A helical surface that mixes aromatic and aliphatic side chains with polar and charged ones poses a chemical problem: a binder must cover the nonpolar groups closely without leaving the polar ones buried and unpartnered. The target here is a four helix bundle protein from Clostridiaceae, and the binder is a nanobody. All structures and effects on binding are computed predictions, not measurements, and may be mistaken.

Target sequence: MVIEKRVTDFDSLFPEDVNQYYDIANKFLNLSTEDHLTAFQISKKAWVLSDRWANIAANAGKLALKEKFNKTDLKDYCYRKYRQMQYIHEFTRMLWNKGEQESREKRIGM

Starting nanobody: QVQLVESGGGLVQAGGSLRLSCAASGSTISDSFMGWYRQAPGKQRELVAAILGDLGTNYADSVKGRFTLSRDNAKNTVYLQMNSLKPEDTAVYYCNVFSGGFYWGQGTQVTVSS

Computed backbone of the complex, before any changes:
Amino acid sequence: MVIEKRVTDFDSLFPEDVNQYYDIANKFLNLSTEDHLTAFQISKKAWVLSDRWANIAANAGKLALKEKFNKTDLKDYCYRKYRQMQYIHEFTRMLWNKGEQESREKRIGM
Amino acid sequence: QVQLVESGGGLVQAGGSLRLSCAASGSTISDSFMGWYRQAPGKQRELVAAILGDLGTNYADSVKGRFTLSRDNAKNTVYLQMNSLKPEDTAVYYCNVFSGGFYWGQGTQVTVSS
Repeated sequence: MVIEKRVTDFDSLFPEDVNQYYDIANKFLNLSTEDHLTAFQISKKAWVLSDRWANIAANAGKLALKEKFNKTDLKDYCYRKYRQMQYIHEFTRMLWNKGEQESREKRIGM
Repeated sequence: QVQLVESGGGLVQAGGSLRLSCAASGSTISDSFMGWYRQAPGKQRELVAAILGDLGTNYADSVKGRFTLSRDNAKNTVYLQMNSLKPEDTAVYYCNVFSGGFYWGQGTQVTVSS
């Protein structure tokens, strides 16, 4: 399944970060929960992007004043992106941790 | 302060159905990602289903086609409809939400007898 990128008033302010957001979301929605290596790769990207969205959100007030957007609306938009990446990060981290433990158990049981 | 309360667990025979509920307070779920996890005795907590707002839902491979996650924003509640239950589905089921941190409910027991 592929998620089509949505066009909104705020997406155009962050085109590269929005592209990464949809890329990560698409990969998560199509992830097999047994594919622990892919889960690790998604988790790393989601963590990095969540950090970027946290920084963008911290500066959203200044940007809203500069671009004449509603400050609350822009902050809410940015925090939503942050929260969504944190969810994907945590879910995929749990899948990866399960895979690491299974691999360790197999090596020990050899 | 976010609080999550799971309900709807119980004892059911294999092949049966249950509907779990996760009612949230202190946070509005329409803006949040929420998920269901489960933990069987002696095993790690595992992802069952996650809803990514309006983007879609992911399910663990072991429950695809049997479980359905849905959301009722008016009641600030998510549901997990569990059909064709198997003894392997026996676990404590937890919901979670991210709102400045991850919040977990106390869990609801699901027991599937053969």

Residues are numbered sequentially along each chain, not by an antibody scheme. Mutations always refer to the binder, and each mutant is compared with the parent sequence, the best design up to that point.

G35R/L52F alters CDR1 Gly35, which grazes the target's Phe91, and CDR2 Leu52, which packs against its Phe28 and Leu29. The mutant is predicted to bind worse. It has no reliable docked arrangement, so new contacts cannot be assigned. Both replacements add bulk, which may crowd this nonpolar patch.

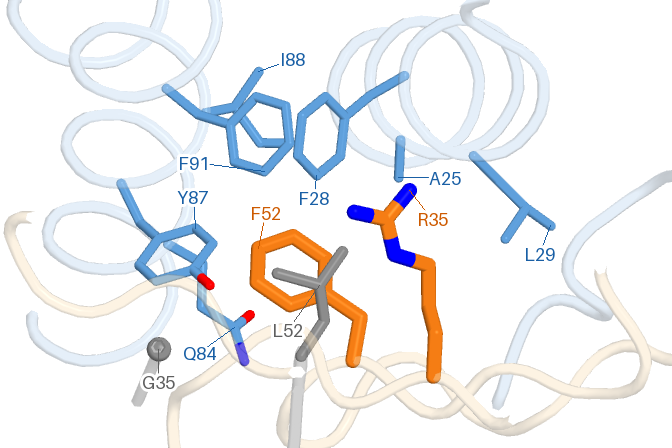
G35R/L52F near the target's Phe28, Leu29 and Phe91, with old side chains in gray, new ones in orange and target residues in blue. In every panel, a dashed line is a polar contact in that particular model; some don't hold up in repeat predictions, and the text doesn't count them.

In G56P/N96E, CDR2 Gly56 starts in slight contact with the target's Leu29, and CDR3 Asn96 with its Tyr87 and Phe91. The pair is predicted to impair binding, and the binder's placement becomes uncertain. Proline may strain the loop, or glutamate may be costly to bury beside aromatic rings.

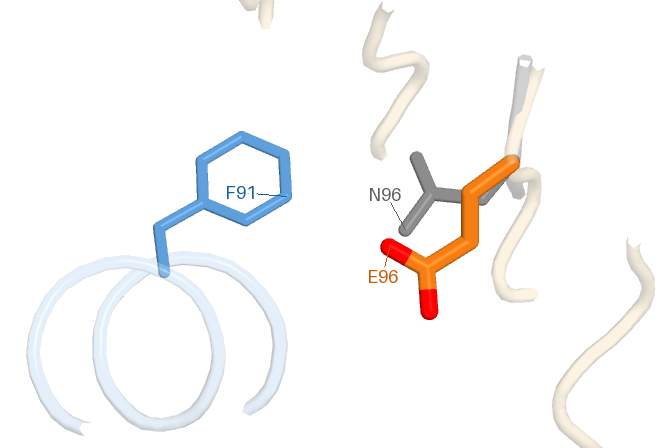
N96E laid onto the parent's pose, beside the target's Phe91.

F33Y/L55P/F98E changes a hydrophobic residue in each loop. Phe33 lies against the target's Gln84 and Tyr87, Leu55 against Tyr21, and Phe98 against Tyr82, Arg83, Gln86 and Tyr87. This mutant is predicted to bind worse, with no dependable model of the complex. Lost nonpolar packing and a constrained CDR2 are both plausible causes.

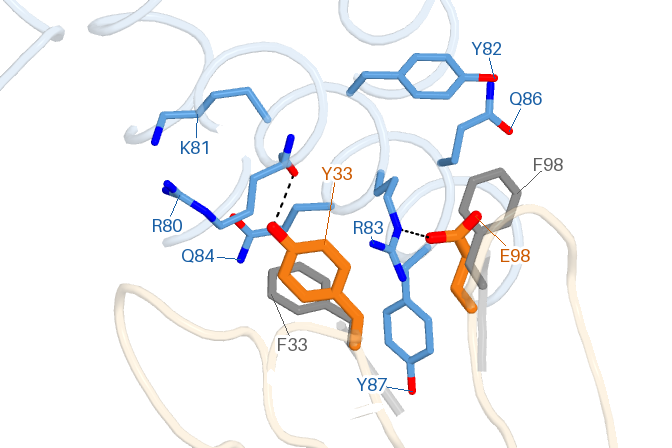
F33Y and F98E with target residues including Arg83, Gln84 and Tyr87.

F33M/L52S/F98V replaces the same phenylalanines, along with the leucine that covers the target's Phe28 and Leu29. The combination is predicted to impair binding. No convincing pose emerges, perhaps because too much packing surface is removed at once.

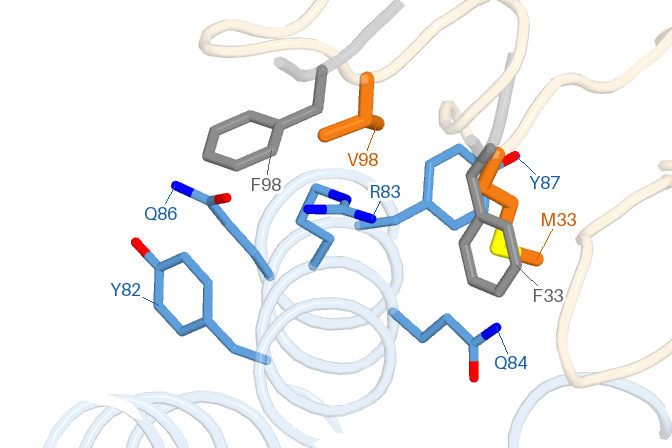
F33M and F98V near the target's Tyr82, Gln84 and Tyr87.

L52F/D54L/F102I again alters that leucine, together with CDR2 Asp54, which has no stable target contact, and CDR3 Phe102, which rests on the target's Tyr87 and Glu90. The binder is predicted to bind worse and cannot be placed with confidence. L52F has now appeared in separate unfavorable mutants, making it suspect, although it is never tested alone.

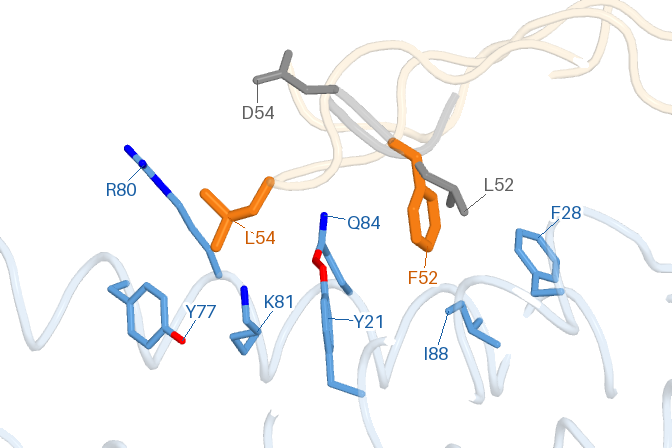
L52F and D54L with target residues including Tyr21, Phe28 and Gln84.

L55F/F98L exchanges residue types between position 55, on the target's Tyr21, and position 98, on the stretch from Tyr82 to Tyr87. The exchange is predicted to impair binding. The pose is again unresolved, but retaining hydrophobic character is apparently not enough.

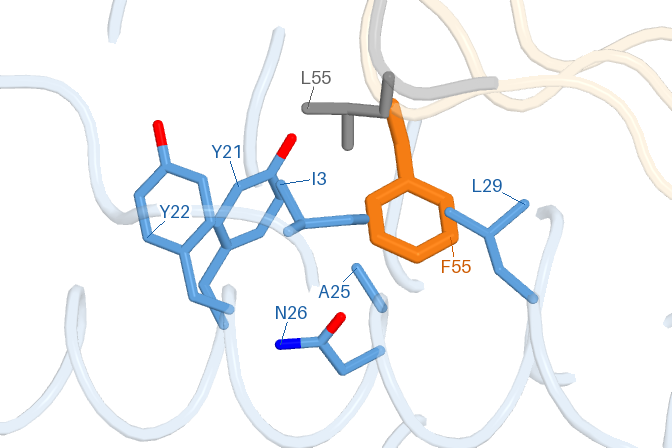
L55F laid onto the parent's pose, near the target's Tyr21, Tyr22 and Leu29.

N58Q/F98L pairs the same CDR3 mutation with one at CDR2 Asn58, which packs on the target's Phe28 and hydrogen-bonds to its backbone. The mutant is predicted to bind about as well as the parent sequence, which is retained. In a shifted pose, Gln58 still touches Phe28 but bonds to the backbone of Leu31, while Leu98 keeps Gln86 and Tyr87. One backbone partner seems to substitute for another. Since F98L is tolerated here, L55F becomes the likelier liability in the preceding mutant.

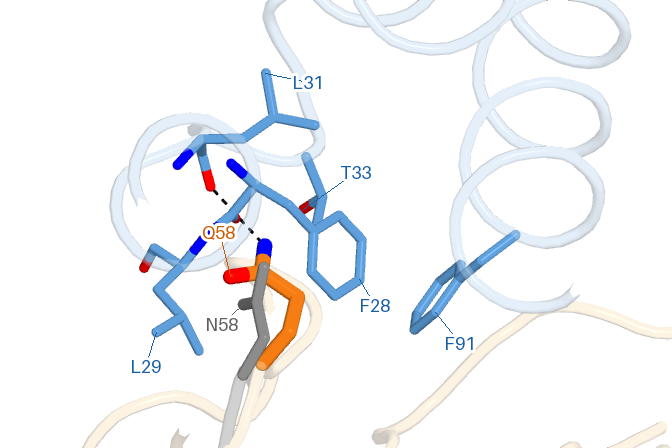
N58Q beside the target's Phe28, Leu29 and Leu31.

A50I/T57Y enlarges CDR2 Ala50, which contacts the target's Phe28 and Phe91, and Thr57, which brushes Leu29. Predicted binding is essentially unchanged, and neither mutation is kept. Ile50 trades Phe91 for Tyr87, and Tyr57 finds no lasting partner, so the added bulk appears to rearrange contacts without improving them.

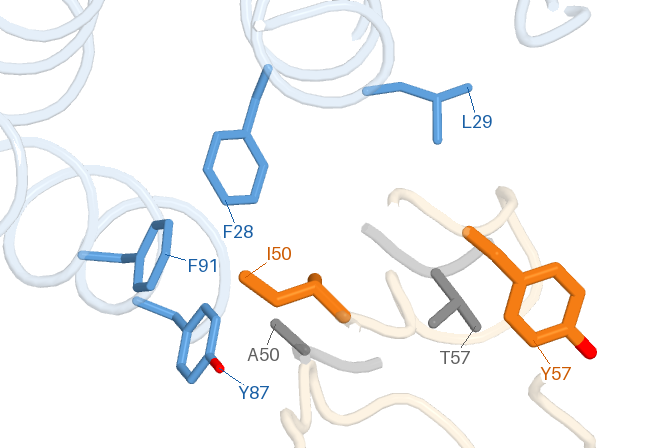
A50I/T57Y with the target's Phe28, Leu29, Tyr87 and Phe91.

N58F/F98P removes both the amide bonded to the backbone of the target's Phe28 and the ring lying along Tyr82 to Tyr87. This mutant is predicted to bind far better and becomes the parent sequence. The pose shifts: Phe58 spreads over the target's Phe28, Leu29, Leu31 and Thr33, Pro98 keeps only Tyr87, and framework Asp61 gains a hydrogen bond to the backbone of Thr33. Broad aromatic packing at the junction of helix and loop may outweigh the lost hydrogen bond, and proline may stiffen CDR3. Their contributions cannot be separated.

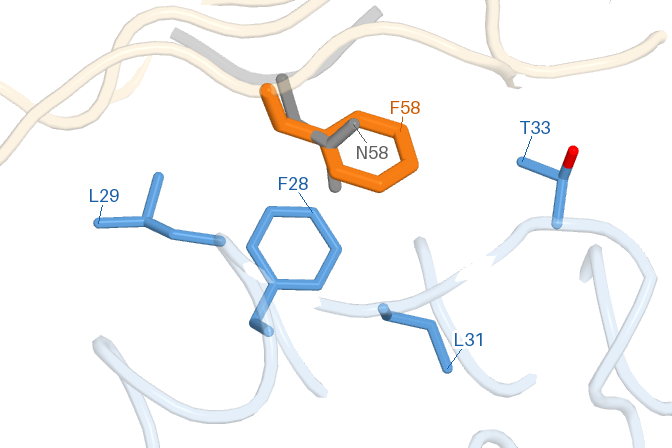
N58F against the target's Phe28, Leu29, Leu31 and Thr33.

F33L/F58L shrinks that new ring and also Phe33, which now contacts the target's Gln84, Tyr87 and Ile88. The mutations are predicted to impair binding severely. The binder moves, with Leu58 retaining only Leu29 and Leu33 settling on Phe28, Tyr87 and Phe91. Its Ser32 and Gly100 pick up contacts, but the salt bridge from its Glu46 to the target's Lys98 disappears, as does packing by Ala50 on Phe91 and Asp61 on the target's Ser32. This fits an anchoring role for Phe58, though F33L may contribute.

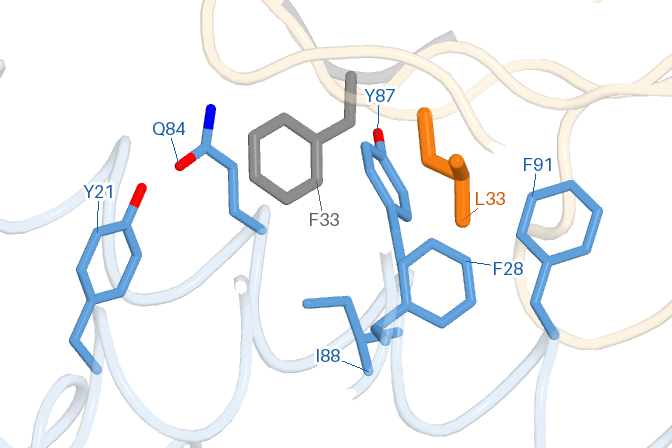
F33L among target residues including Phe28, Tyr87 and Phe91.

L55A/G101E shortens Leu55, now against the target's Tyr21 and Tyr22, and charges CDR3 Gly101, which has no steady partner. The mutant is predicted to bind much worse. Ala55 reaches only Tyr21 and Glu101 engages nothing, although the backbone of Leu52 gains a hydrogen bond to the target's Gln84. Uncovering Tyr22 is a plausible cost, as is losing glycine's flexibility.

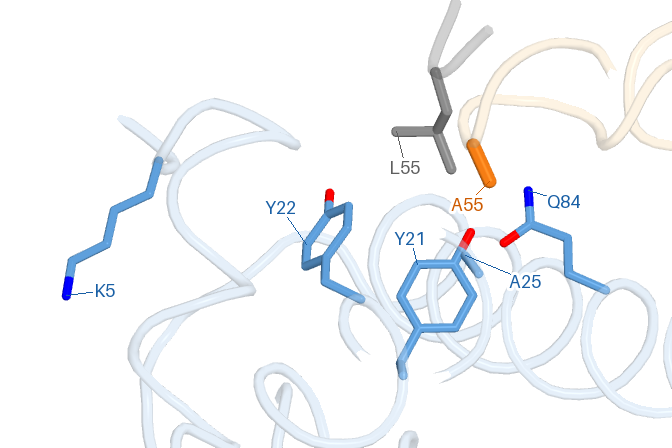
L55A beside the target's Tyr21 and Tyr22.

F33M/L52K/D54T alters Phe33 on the target's Gln84, Tyr87 and Ile88, Leu52 on its Phe28, Leu29 and Ile88, and the noncontacting Asp54. The set is predicted to impair binding greatly and yields no trustworthy pose. Placing a charged lysine among those nonpolar groups is a likely penalty.

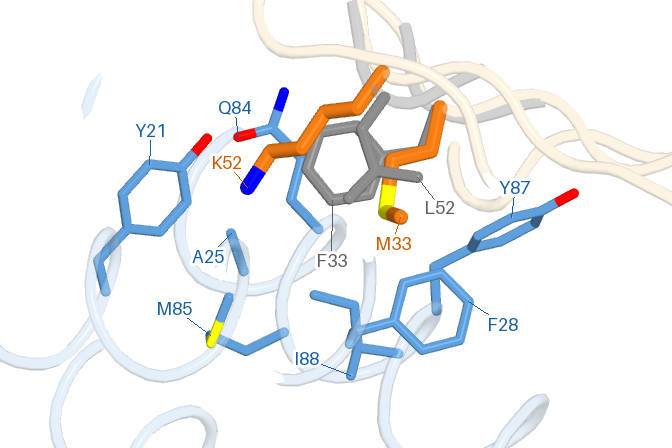
F33M and L52K laid onto the parent's pose, near the target's Phe28, Gln84 and Ile88.

F33V/G35V puts valine in place of the same phenylalanine and of Gly35, whose backbone now hydrogen-bonds to the target's Tyr87. This mutant is predicted to bind far worse, with its placement undetermined. A branched side chain at 35 may obstruct the close approach of Tyr87, which would also fit the earlier result with arginine.

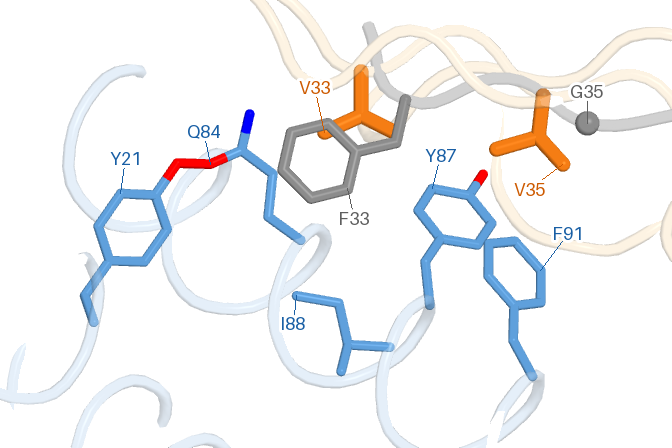
F33V/G35V near the target's Gln84, Tyr87 and Phe91.

F33S/V97F changes Phe33, still on the target's Gln84, Tyr87 and Ile88, and CDR3 Val97, which lightly touches Tyr87. The pair is predicted to improve binding and is carried forward. Ser33 hydrogen-bonds to Gln84 while still packing on Tyr87, Leu52 gains contact with Gln84, and Phe97 has no persistent partner. A small hydroxyl may suit the glutamine amide in a way that the larger or nonpolar residues tried here do not.

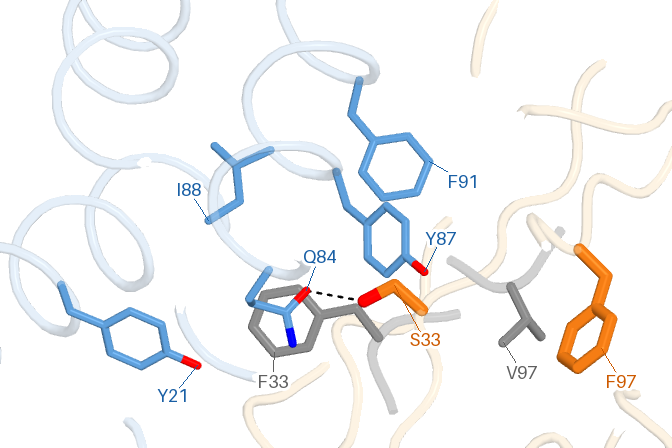
F33S/V97F with target residues including Gln84, Tyr87 and Ile88.

S33F/L55F replaces the serine bonded to the target's Gln84 and the leucine on its Tyr21 and Tyr22. The mutant is predicted to bind much worse. Phe33 resumes its former packing without the hydrogen bond, and Leu52 loses Gln84. Phe55 leaves Tyr21 and lies on Tyr22, Ala25 and Leu29. Either change could be responsible, and each agrees with earlier hints favoring serine at 33 and leucine at 55.

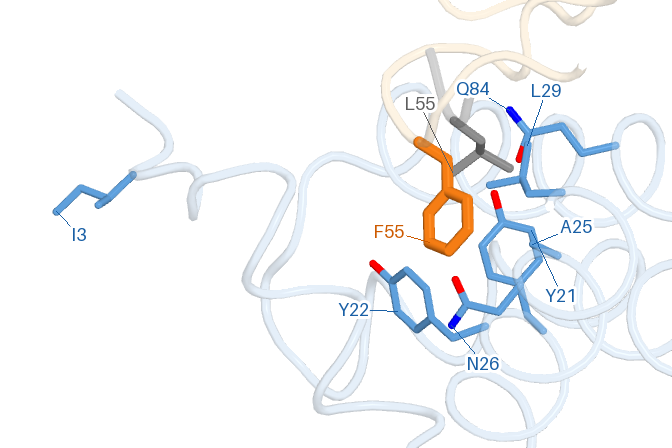
L55F near the target's Tyr21, Tyr22, Ala25 and Leu29.

S32I/F97V/G100D changes Ser32 in CDR1 and Phe97 and Gly100 in CDR3, none of which contacts the target consistently. It is predicted to bind better and replaces the parent sequence. The restored Val97 packs on the target's Tyr87, Ile32 and Asp100 make no stable contacts, and framework Arg45 loses its packing on Met94. The contacts explain this gain only in part, at most. That Phe97 is dispensable does suggest that Ser33 drove the earlier improvement.

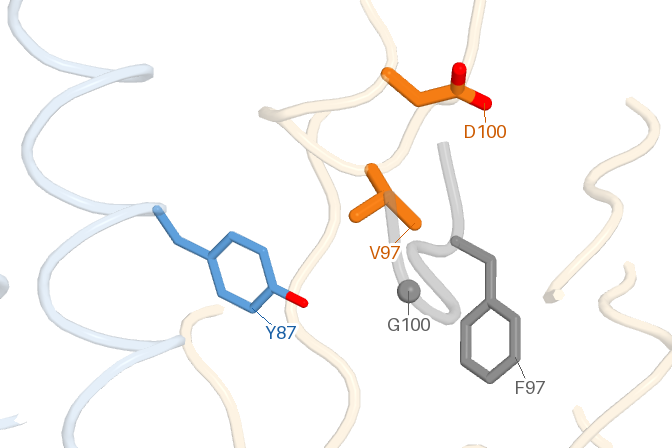
F97V and G100D with the target's Tyr87.

This mutant, S32I/F33S/N58F/F98P/G100D relative to the start, is the best design overall. Its interface is confidently modelled, and it is predicted to bind far better than the starting nanobody.

Final sequence: QVQLVESGGGLVQAGGSLRLSCAASGSTISDISMGWYRQAPGKQRELVAAILGDLGTFYADSVKGRFTLSRDNAKNTVYLQMNSLKPEDTAVYYCNVPSDGFYWGQGTQVTVSS

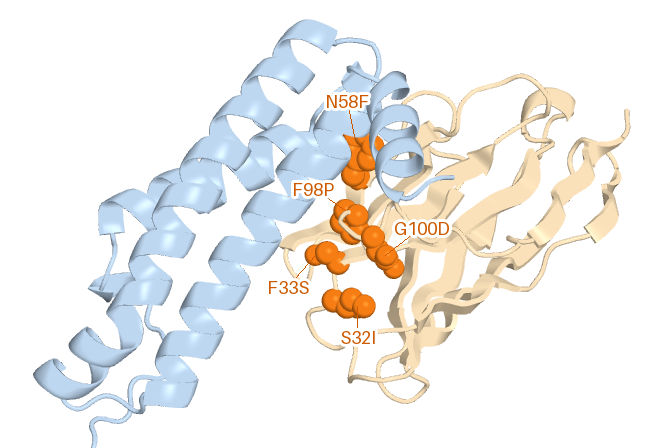
The final complex, with the target in pale blue, the binder in pale orange and side chains that differ from the start as orange spheres.

For this target, the predictions favor a hydrophobic CDR2 surface with polar partners at its margins. Position 58 appears to need an aromatic ring, which finally covers the target's Phe28, Leu31, Thr33 and Leu95. Leucine suits position 52, against Ala25, Leu29, Gln84 and Ile88, and position 55, against Tyr21 and Tyr22. Position 33 favors a small hydrogen-bonding side chain facing Gln84, while compact Val97 and Pro98 pack on Tyr87, the proline also reaching Phe91. The binder's Tyr37, Leu47 and Ala50 cover the target's Met94, Phe91 and Leu95. At the edges, its Gln44 bonds to Glu102, and its Asp61 bonds to the target's Ser32 and Thr33 despite the nearby like charge of Glu34.

The predictions disfavor adding a side chain at Gly35, replacing either CDR2 leucine at 52 or 55, shrinking Phe58, and placing charge against the nonpolar patch. Because every mutant combines mutations, these preferences remain inferences from recurring patterns.